Mutating a minibinder against a bacterial acyl-CoA thioesterase

The target was a bacterial acyl-CoA thioesterase, and the starting design was a 73-residue minibinder.

Target sequence: MAGSVETYRGVAYPWLCDSMGHMNTQFYAMLFDGAGFHFLAMIAPYSELAPRRLGWADVRQTTEYKHEVRGGSLLVITTRLLKVGTSSVTYLHEMRNAESGVLHSTSELVTVLFDLDARKAAPLDAAARARASTLLA

Starting binder: GINYIQISLFSPSPLPREEFRRRADEALEYLEERLSPEEFRRVAEKFKREAREMFEKYGDKITHFNFTFRRAV

Backbone model:
Amino acid sequence: MAGSVETYRGVAYPWLCDSMGHMNTQFYAMLFDGAGFHFLAMIAPYSELAPRRLGWADVRQTTEYKHEVRGGSLLVITTRLLKVGTSSVTYLHEMRNAESGVLHSTSELVTVLFDLDARKAAPLDAAARARASTLLA
Amino acid sequence: GINYIQISLFSPSPLPREEFRRRADEALEYLEERLSPEEFRRVAEKFKREAREMFEKYGDKITHFNFTFRRAV
């Protein structure tokens, strides 16, 4: 699918799971967070933002938990860009079992570029918008 | 399988009530596109009730709001 990129691949290790052998929801959040860092860097990496005193700030995250992840599962997260606003990007993570294809969970985020000194949203620059346009679903 | 939805709204600084309402409305639009009309009505009712309770307790100092909904079997 155009604009969809792999942002995580790994294993649901036993120590991420509860006594029934299912991955705890806090670790779904951890994996989505890492996927988000990788995805946002494709639009505007921190190496470009930090000198300008800019950063990414999440403003909404909506997560659906569809099928439990069992310990030992092989996981993949793919991410696609849904929308580019003046200061924001909206993107969707999908966590699937790498072997069966079962969709375990989805997480949609709205994230804004944030001016750390002014403490408010900052507009995406032309470079960020150009990169985002190549990822737009 | 499980069927569980979590919505989190965040702000680096406290949000005015009207800005929070706008973000909450956007989240509800997301849910309306994905849920049946009956399920959405129940979820929206619960969401709005919990948001009101949060503001009654903490006022306009809110920087985070979490909402969870589990679908019936």
């Amino acid at each position: 699918m155009a604009g969809s990129v792999e942002t995580y691949r790994g294993v649901a290790y036993p120590w991420l799971c509860d006594s029934m052998g299912h991955m705890n929801t806090q670790f779904y959040a951890m994996l989505f967070d890492g996927a988000g860092f990788h995805f946002l860097a494709m639009i505007a990496p921190y190496s470009e933002l930090a000198p300008r005193r800019l950063g990414w700030a999440d403003v909404r995250q909506t997560t659906e938990y569809k099928h439990e992840v069992r310990g030992g599962s092989l996981l993949v997260i793919t991410t696609r860009l849904l929308k580019v606003g003046t200061s924001s990007v909206t993107y969707l993570h999908e966590m699937r079992n790498a072997e069966s294809g079962v969709l375990h969970s989805t997480s949609e985020l709205v994230t804004v570029l944030f001016d750390l000194d002014a403490r408010k949203a900052a507009p995406l620059d032309a470079a960020a918008r150009a990169r985002a346009s190549t990822l737009l679903a | 399988g499980i069927n569980y939805i979590q919505i989190s709204l965040f702000s680096p600084s406290p949000l005015p009530r009207e800005e929070f309402r706008r973000r909450a409305d956007e989240a509800l639009e997301y849910l309306e596109e994905r849920l049946s009309p009956e399920e959405f009505r129940r979820v929206a009712e619960k969401f709005k009730r919990e948001a009101r309770e949060m503001f009654e307790k903490y006022g306009d100092k809110i920087t985070h709001f979490n909402f969870t909904f589990r679908r019936a079997v």

All structures and effects described here were computed, and none was measured by experiment.

The binder's first strand lay alongside a target strand, with binder Y4, Q6, S8 and F10 forming backbone hydrogen bonds to target Y65, T63, Q61 and V59, respectively. Binder I2 and P12 flanked this pairing, while R23, A27 and Y30 of the binder's first helix rested against the target's sheet. Each candidate was made by mutating the incumbent, the best binder up to that point, and was compared with it.

1. I2L/Y30E was predicted to be affinity-neutral. In the binder's opening loop, leucine kept isoleucine's contacts with target Y65, H67 and E68, reached Y28 and made a backbone hydrogen bond to E68. On the helix, glutamate replaced a ring lying against target T62 and E108, bringing like charges together, while binder E26 gained a salt bridge to target R60. Gains and losses may have cancelled, and the starting design stayed.

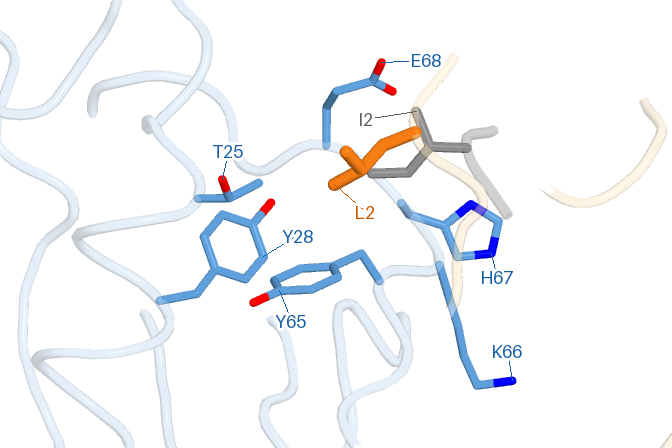
I2L is shown with target Y28, Y65, H67 and E68, with the old side chain gray, the new one orange and target residues blue. These views use one predicted model apiece and draw its polar contacts as dashes; some don't hold up in repeat predictions, and the text doesn't count them.

2. Should the binder carry Q6Y/P12M, the models indicated, its affinity would fall. Tyrosine preserved the backbone pairing with target T63 but lost glutamine's hydrogen bond to Y65, which binder I2 also ceased to contact. Methionine, in the loop after the strand, kept target F114 and added A57 and a backbone hydrogen bond to R119. Either larger side chain may have fitted poorly, and the pair was discarded.

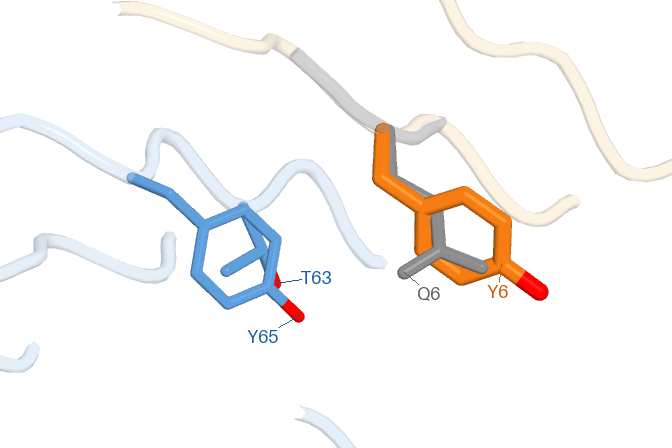
Q6Y is shown beside target T63 and Y65.

3. With S8E/L9Q in place, predicted binding fell sharply. Binder S8 had paired with target Q61, and L9 had lain against R60. The mutant could not be placed reliably on the target, so its contacts offered no explanation, and it was dropped.

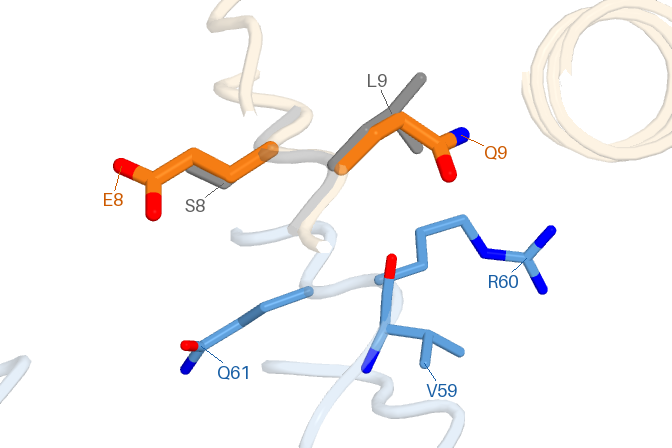
S8E/L9Q is shown with target V59, R60 and Q61.

4. Carrying I2L/Y30N, the binder was expected to attach about as firmly as before. Leucine again reached target Y28 and bonded through its backbone to E68. The short asparagine gave up the ring's packing against target T62 and E108, only grazing R60 and E108. Either the ring contributed little or leucine compensated, and the incumbent stood.

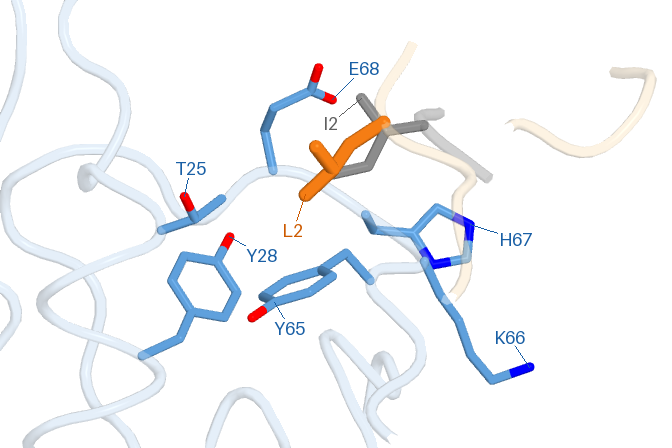
I2L is shown among target Y28, Y65, H67 and E68.

5. I2D/R23Q was computed to be equivalent to the incumbent and was not kept. Aspartate only brushed target Y65 and K66, and glutamine loosened the helix's contact with target V59. Meanwhile, binder N3 settled against target K66, and binder Y30 hydrogen-bonded to target E64. These new contacts may have offset the lost packing.

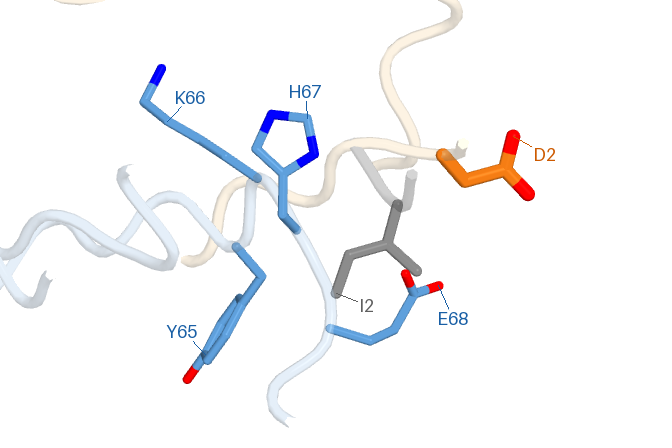
I2D is shown near target Y65, K66, H67 and E68.

6. Introduced into the incumbent, I2L/P12A produced no net change in predicted binding and was set aside. Leucine once more added target Y28. Alanine retained proline's contact with target F114 and made a backbone hydrogen bond to R119, suggesting that a small side chain sufficed there.

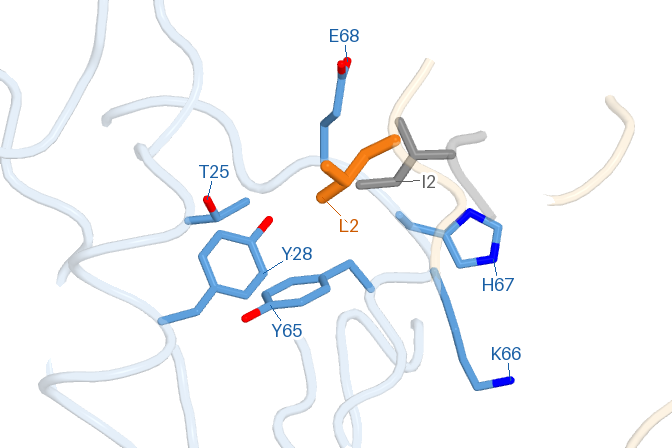
I2L is shown against target Y28, Y65, H67 and E68.

7. The prediction for Y30A/R34T was affinity-neutral, so neither helix mutation was retained. Alanine surrendered the packing against target T62 and E108, while threonine hydrogen-bonded to target E64, which arginine had scarcely reached. Three different replacements had now been tolerated, suggesting that binder Y30 was dispensable.

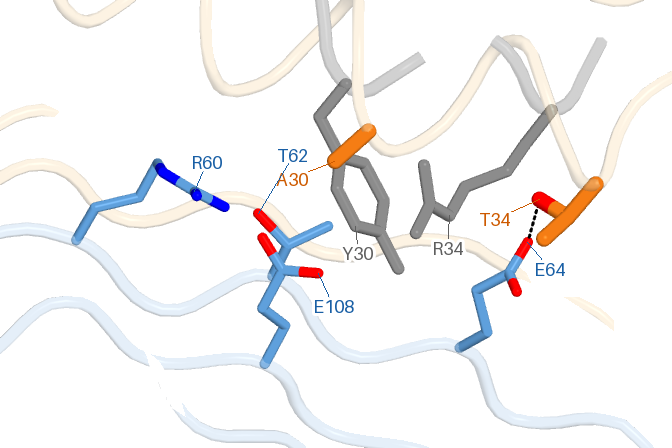
Y30A/R34T is shown with target R60, T62, E64 and E108.

8. Were the binder to carry I5V/I7V, its modelled affinity would hold steady. Both strand residues lost a carbon but kept the branched shape that suits a sheet. Binder V5 sat closer against target E64, and V7, like isoleucine, only skimmed target Q61 and T62. The incumbent remained.

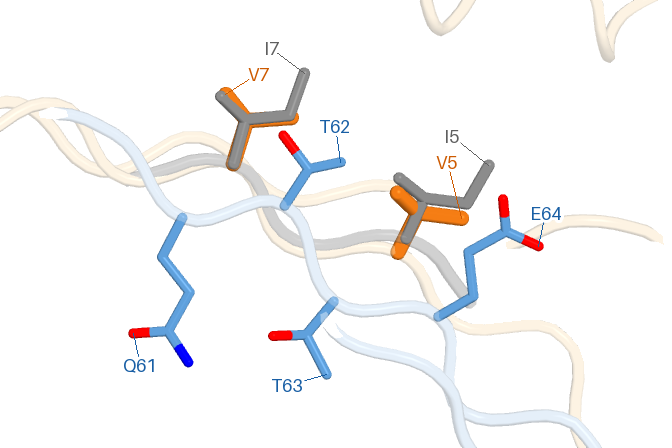
I5V/I7V is shown along target Q61, T62, T63 and E64.

9. With I2M/F10M in place, predicted binding rose. Binder M2 lay against target Y28, Y65 and E68. Binder M10 kept phenylalanine's backbone bond to target V59 and its packing with D58 and V59, and added R60. Binder N3 also gained a backbone bond to target Y65, and binder P12 met target A57. Flexible methionines may have let both ends of the strand seat better, although neither could be credited alone. This candidate became the incumbent.

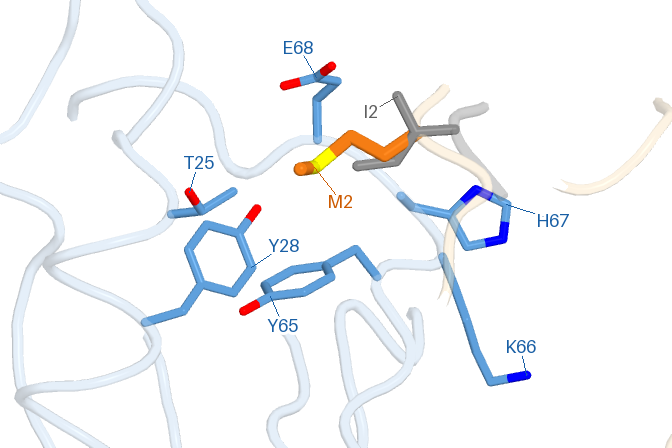
I2M is shown with target Y28, Y65, H67 and E68.

10. Carrying S8Q, the binder was predicted to attach more firmly. Glutamine kept the backbone pairing with target Q61 and added a side-chain hydrogen bond to it, plausibly because its amide reached farther than serine's hydroxyl. Target E64 also gained a hydrogen bond from binder Y30 and a salt bridge from binder R34, while binder Y4 lost contact with target T25. S8Q was carried forward.

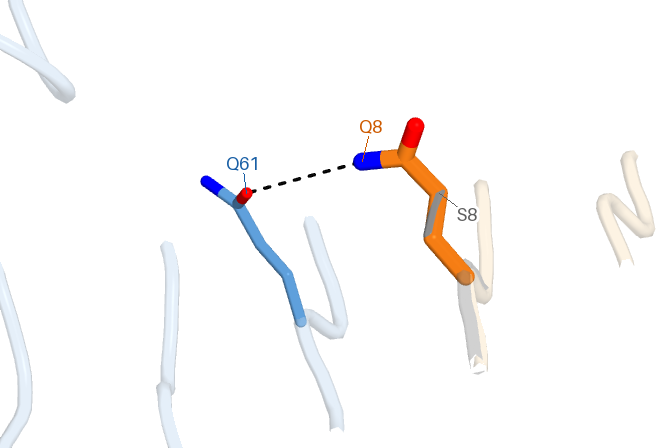
S8Q is shown opposite target Q61.

11. I7V/S13V matched the incumbent in computed binding and was not adopted. Binder V7 again stayed at the margin of target Q61 and T62. In the loop, V13 rested against target R119, which serine had hardly met, and binder R71 no longer sat close to the like charge of target K66. Neither change brought an evident benefit.

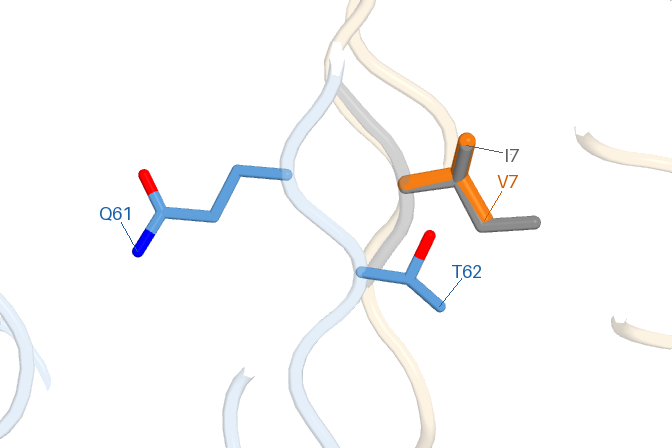
I7V is shown near target Q61 and T62.

12. Introduced into the incumbent, M2F produced a predicted loss in binding and was rejected. The ring added target T25 and K66 to methionine's contacts. However, binder N3 lost its backbone bond to target Y65, and binder I5 and M10 lost their contacts with target E64 and Q61, respectively. The rigid ring may have won local contact at the expense of the strand's fit.

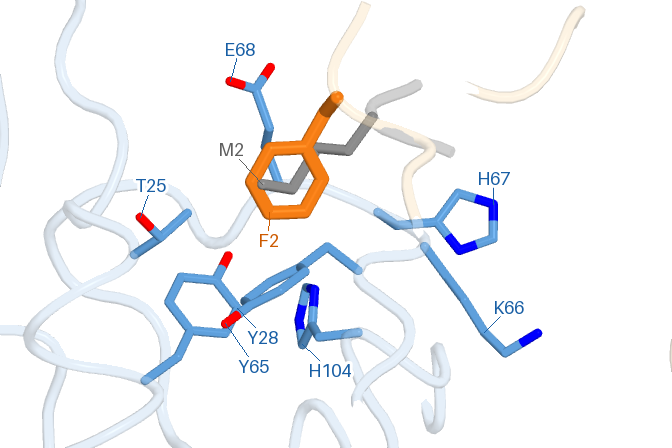
M2F is shown among target T25, Y28, Y65, K66, H67 and E68.

13. Q6R/Q8E was classed as affinity-neutral in the models and left behind. Both residues kept their backbone pairing, but their side-chain hydrogen bonds to target Y65 and Q61 vanished, as did binder M2's contact with target Y28 and M10's with Q61. Those bonds therefore seemed inessential, and the contacts did not explain why binding held. Tolerance of E8 here cast suspicion on L9Q in candidate 3.

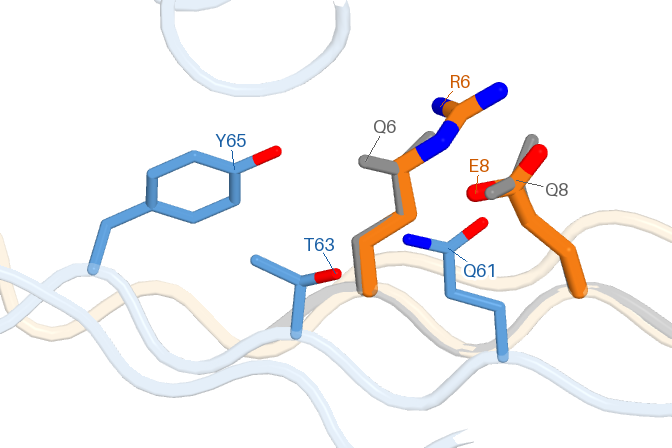
Q6R/Q8E is shown with target Q61, T63 and Y65.

14. Should the binder carry L9Y/M10W, its affinity was expected to fall steeply. Tyrosine still met target R60, and tryptophan kept methionine's contacts from target D58 to Q61. Yet binder P12 left target A57, binder R23 left target V59, and binder R71 lost its salt bridge to target E64. Adjacent bulky rings may have displaced the rest of the binder, and both were discarded.

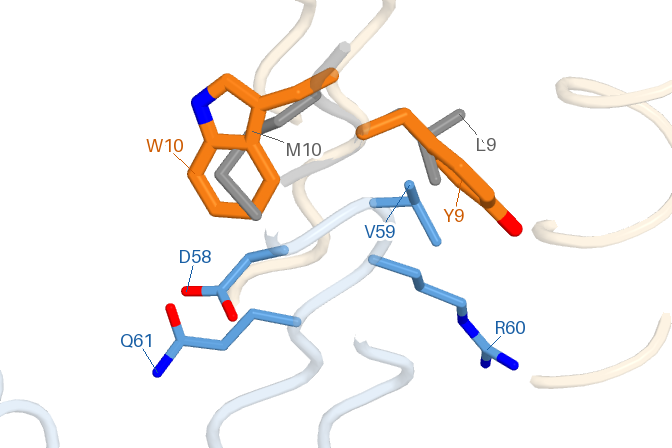
L9Y/M10W is shown against target D58, V59, R60 and Q61.

15. With Y4M in place, predicted binding fell. Methionine kept the backbone bond and packing with target Y65 and reached T25, while binder L31 met target T62. As with M2F, however, binder N3 lost its backbone bond, and I5 and M10 lost contacts. Tyrosine may have helped position the strand in this design, and it was retained.

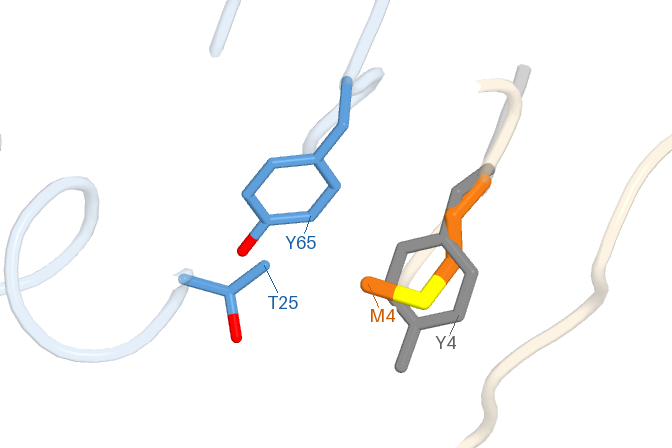
Y4M is shown beside target T25 and Y65.

16. Carrying L9W/P12F, the binder was modelled to attach far less firmly. Tryptophan remained against target R60, and phenylalanine against A57 and F114, but the loop's backbone bond to target R119 disappeared. Binder M2 lost target H67 and binder M10 lost target R60 and Q61, although binder R23 gained a hydrogen bond to the backbone of target V59. Every replacement of L9 had now accompanied a large loss, though none had been tested alone. The incumbent stood.

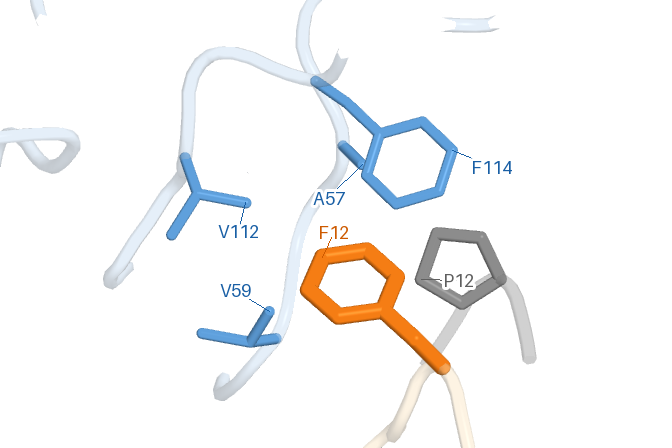
P12F is shown with target A57, V59, V112 and F114.

17. I7M/R34K surpassed the incumbent in computed binding and replaced it. Methionine lay against target T62, which isoleucine and valine had only skimmed, probably because its unbranched chain reached farther. Lysine preserved arginine's salt bridge to target E64. Binder Y30 lost its hydrogen bond to that glutamate, and binder R71 was no longer close to target K66. The new packing was a plausible source of the gain, but the mutations were not separated.

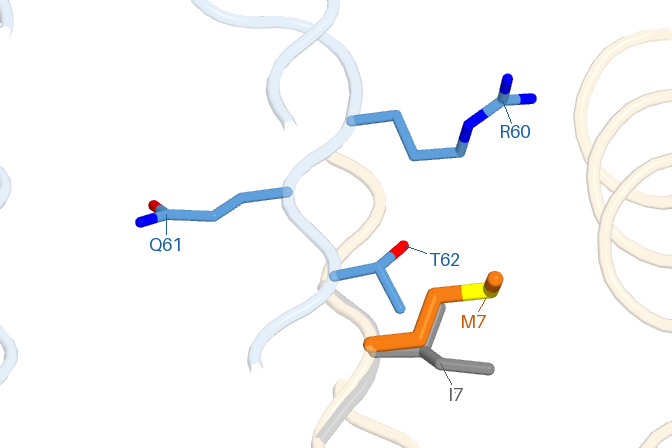
I7M is shown near target R60, Q61 and T62.

18. Introduced into the incumbent, Y4R/A27Q produced a large predicted loss and was rejected. Arginine kept tyrosine's backbone bond and packing with target Y65, while glutamine pressed against target R60, which alanine now only grazed. Binder M2 lost target H67, and binder P12 lost its backbone bond to target R119. A charge beside Y65 or crowding at R60 could have been responsible, but the contacts did not settle which.

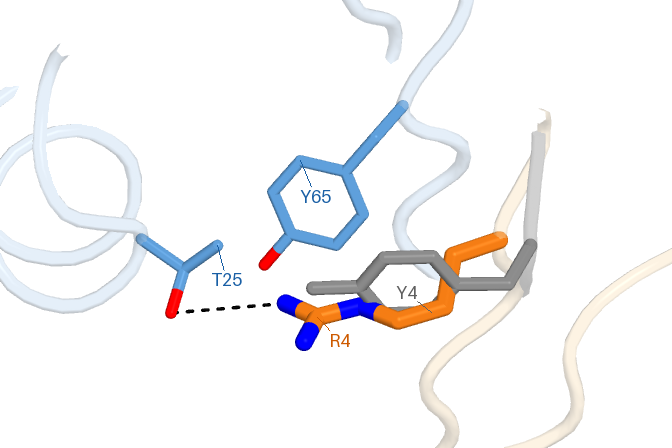
Y4R is shown with target T25 and Y65.

19. Y4M/S13V was predicted to be affinity-neutral and was not kept. Methionine preserved the interactions with target Y65, and valine again rested against target R119. Binder P12 lost its backbone bond to R119, and binder R71 returned to the vicinity of target K66. Since Y4M alone had been unfavorable earlier, either S13V compensated or the newer incumbent tolerated it better.

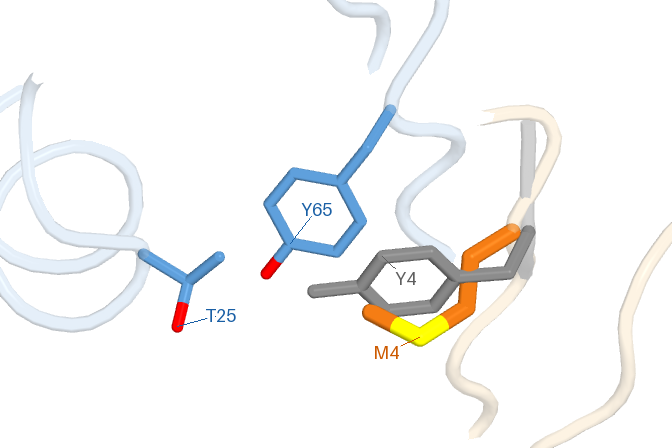
Y4M is shown next to target T25 and Y65.

The best design was candidate 17, which carried I2M/I7M/S8Q/F10M/R34K and was predicted to bind far better than the start, with a confidently modelled interface.

Final binder: GMNYIQMQLMSPSPLPREEFRRRADEALEYLEEKLSPEEFRRVAEKFKREAREMFEKYGDKITHFNFTFRRAV

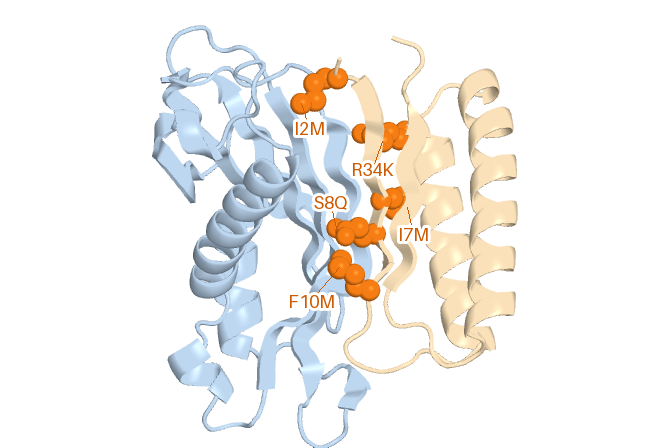
The final complex is shown with the target pale blue, the binder pale orange and the side chains that differ from the start as orange spheres.

The predictions favored a binder that paired its backbone with target V59, Q61, T63 and Y65, through binder positions 10, 8, 6, 4 and 3. Along that strand they favored flexible, nonpolar methionines: M2 against target Y28 and Y65 to E68, M7 against T62, and M10 across D58 to Q61, though each arrived with a second mutation. Glutamine at binder position 8 was the only isolated gain, even though its side-chain bond to target Q61 was absent from the final model.

The preferred designs also kept binder Y4 on target Y65, L9 on target R60, a compact residue at position 12 beside target F114, and positive charges at 34 and 71 facing target E64. Binder position 30 was permissive. The predictions weighed against phenylalanine at position 2, replacement of L9, and the combinations that put large rings at 6, 10 or 12, or arginine at 4 with glutamine at 27. Extra local contact tended to be a poor trade when it loosened the strand elsewhere.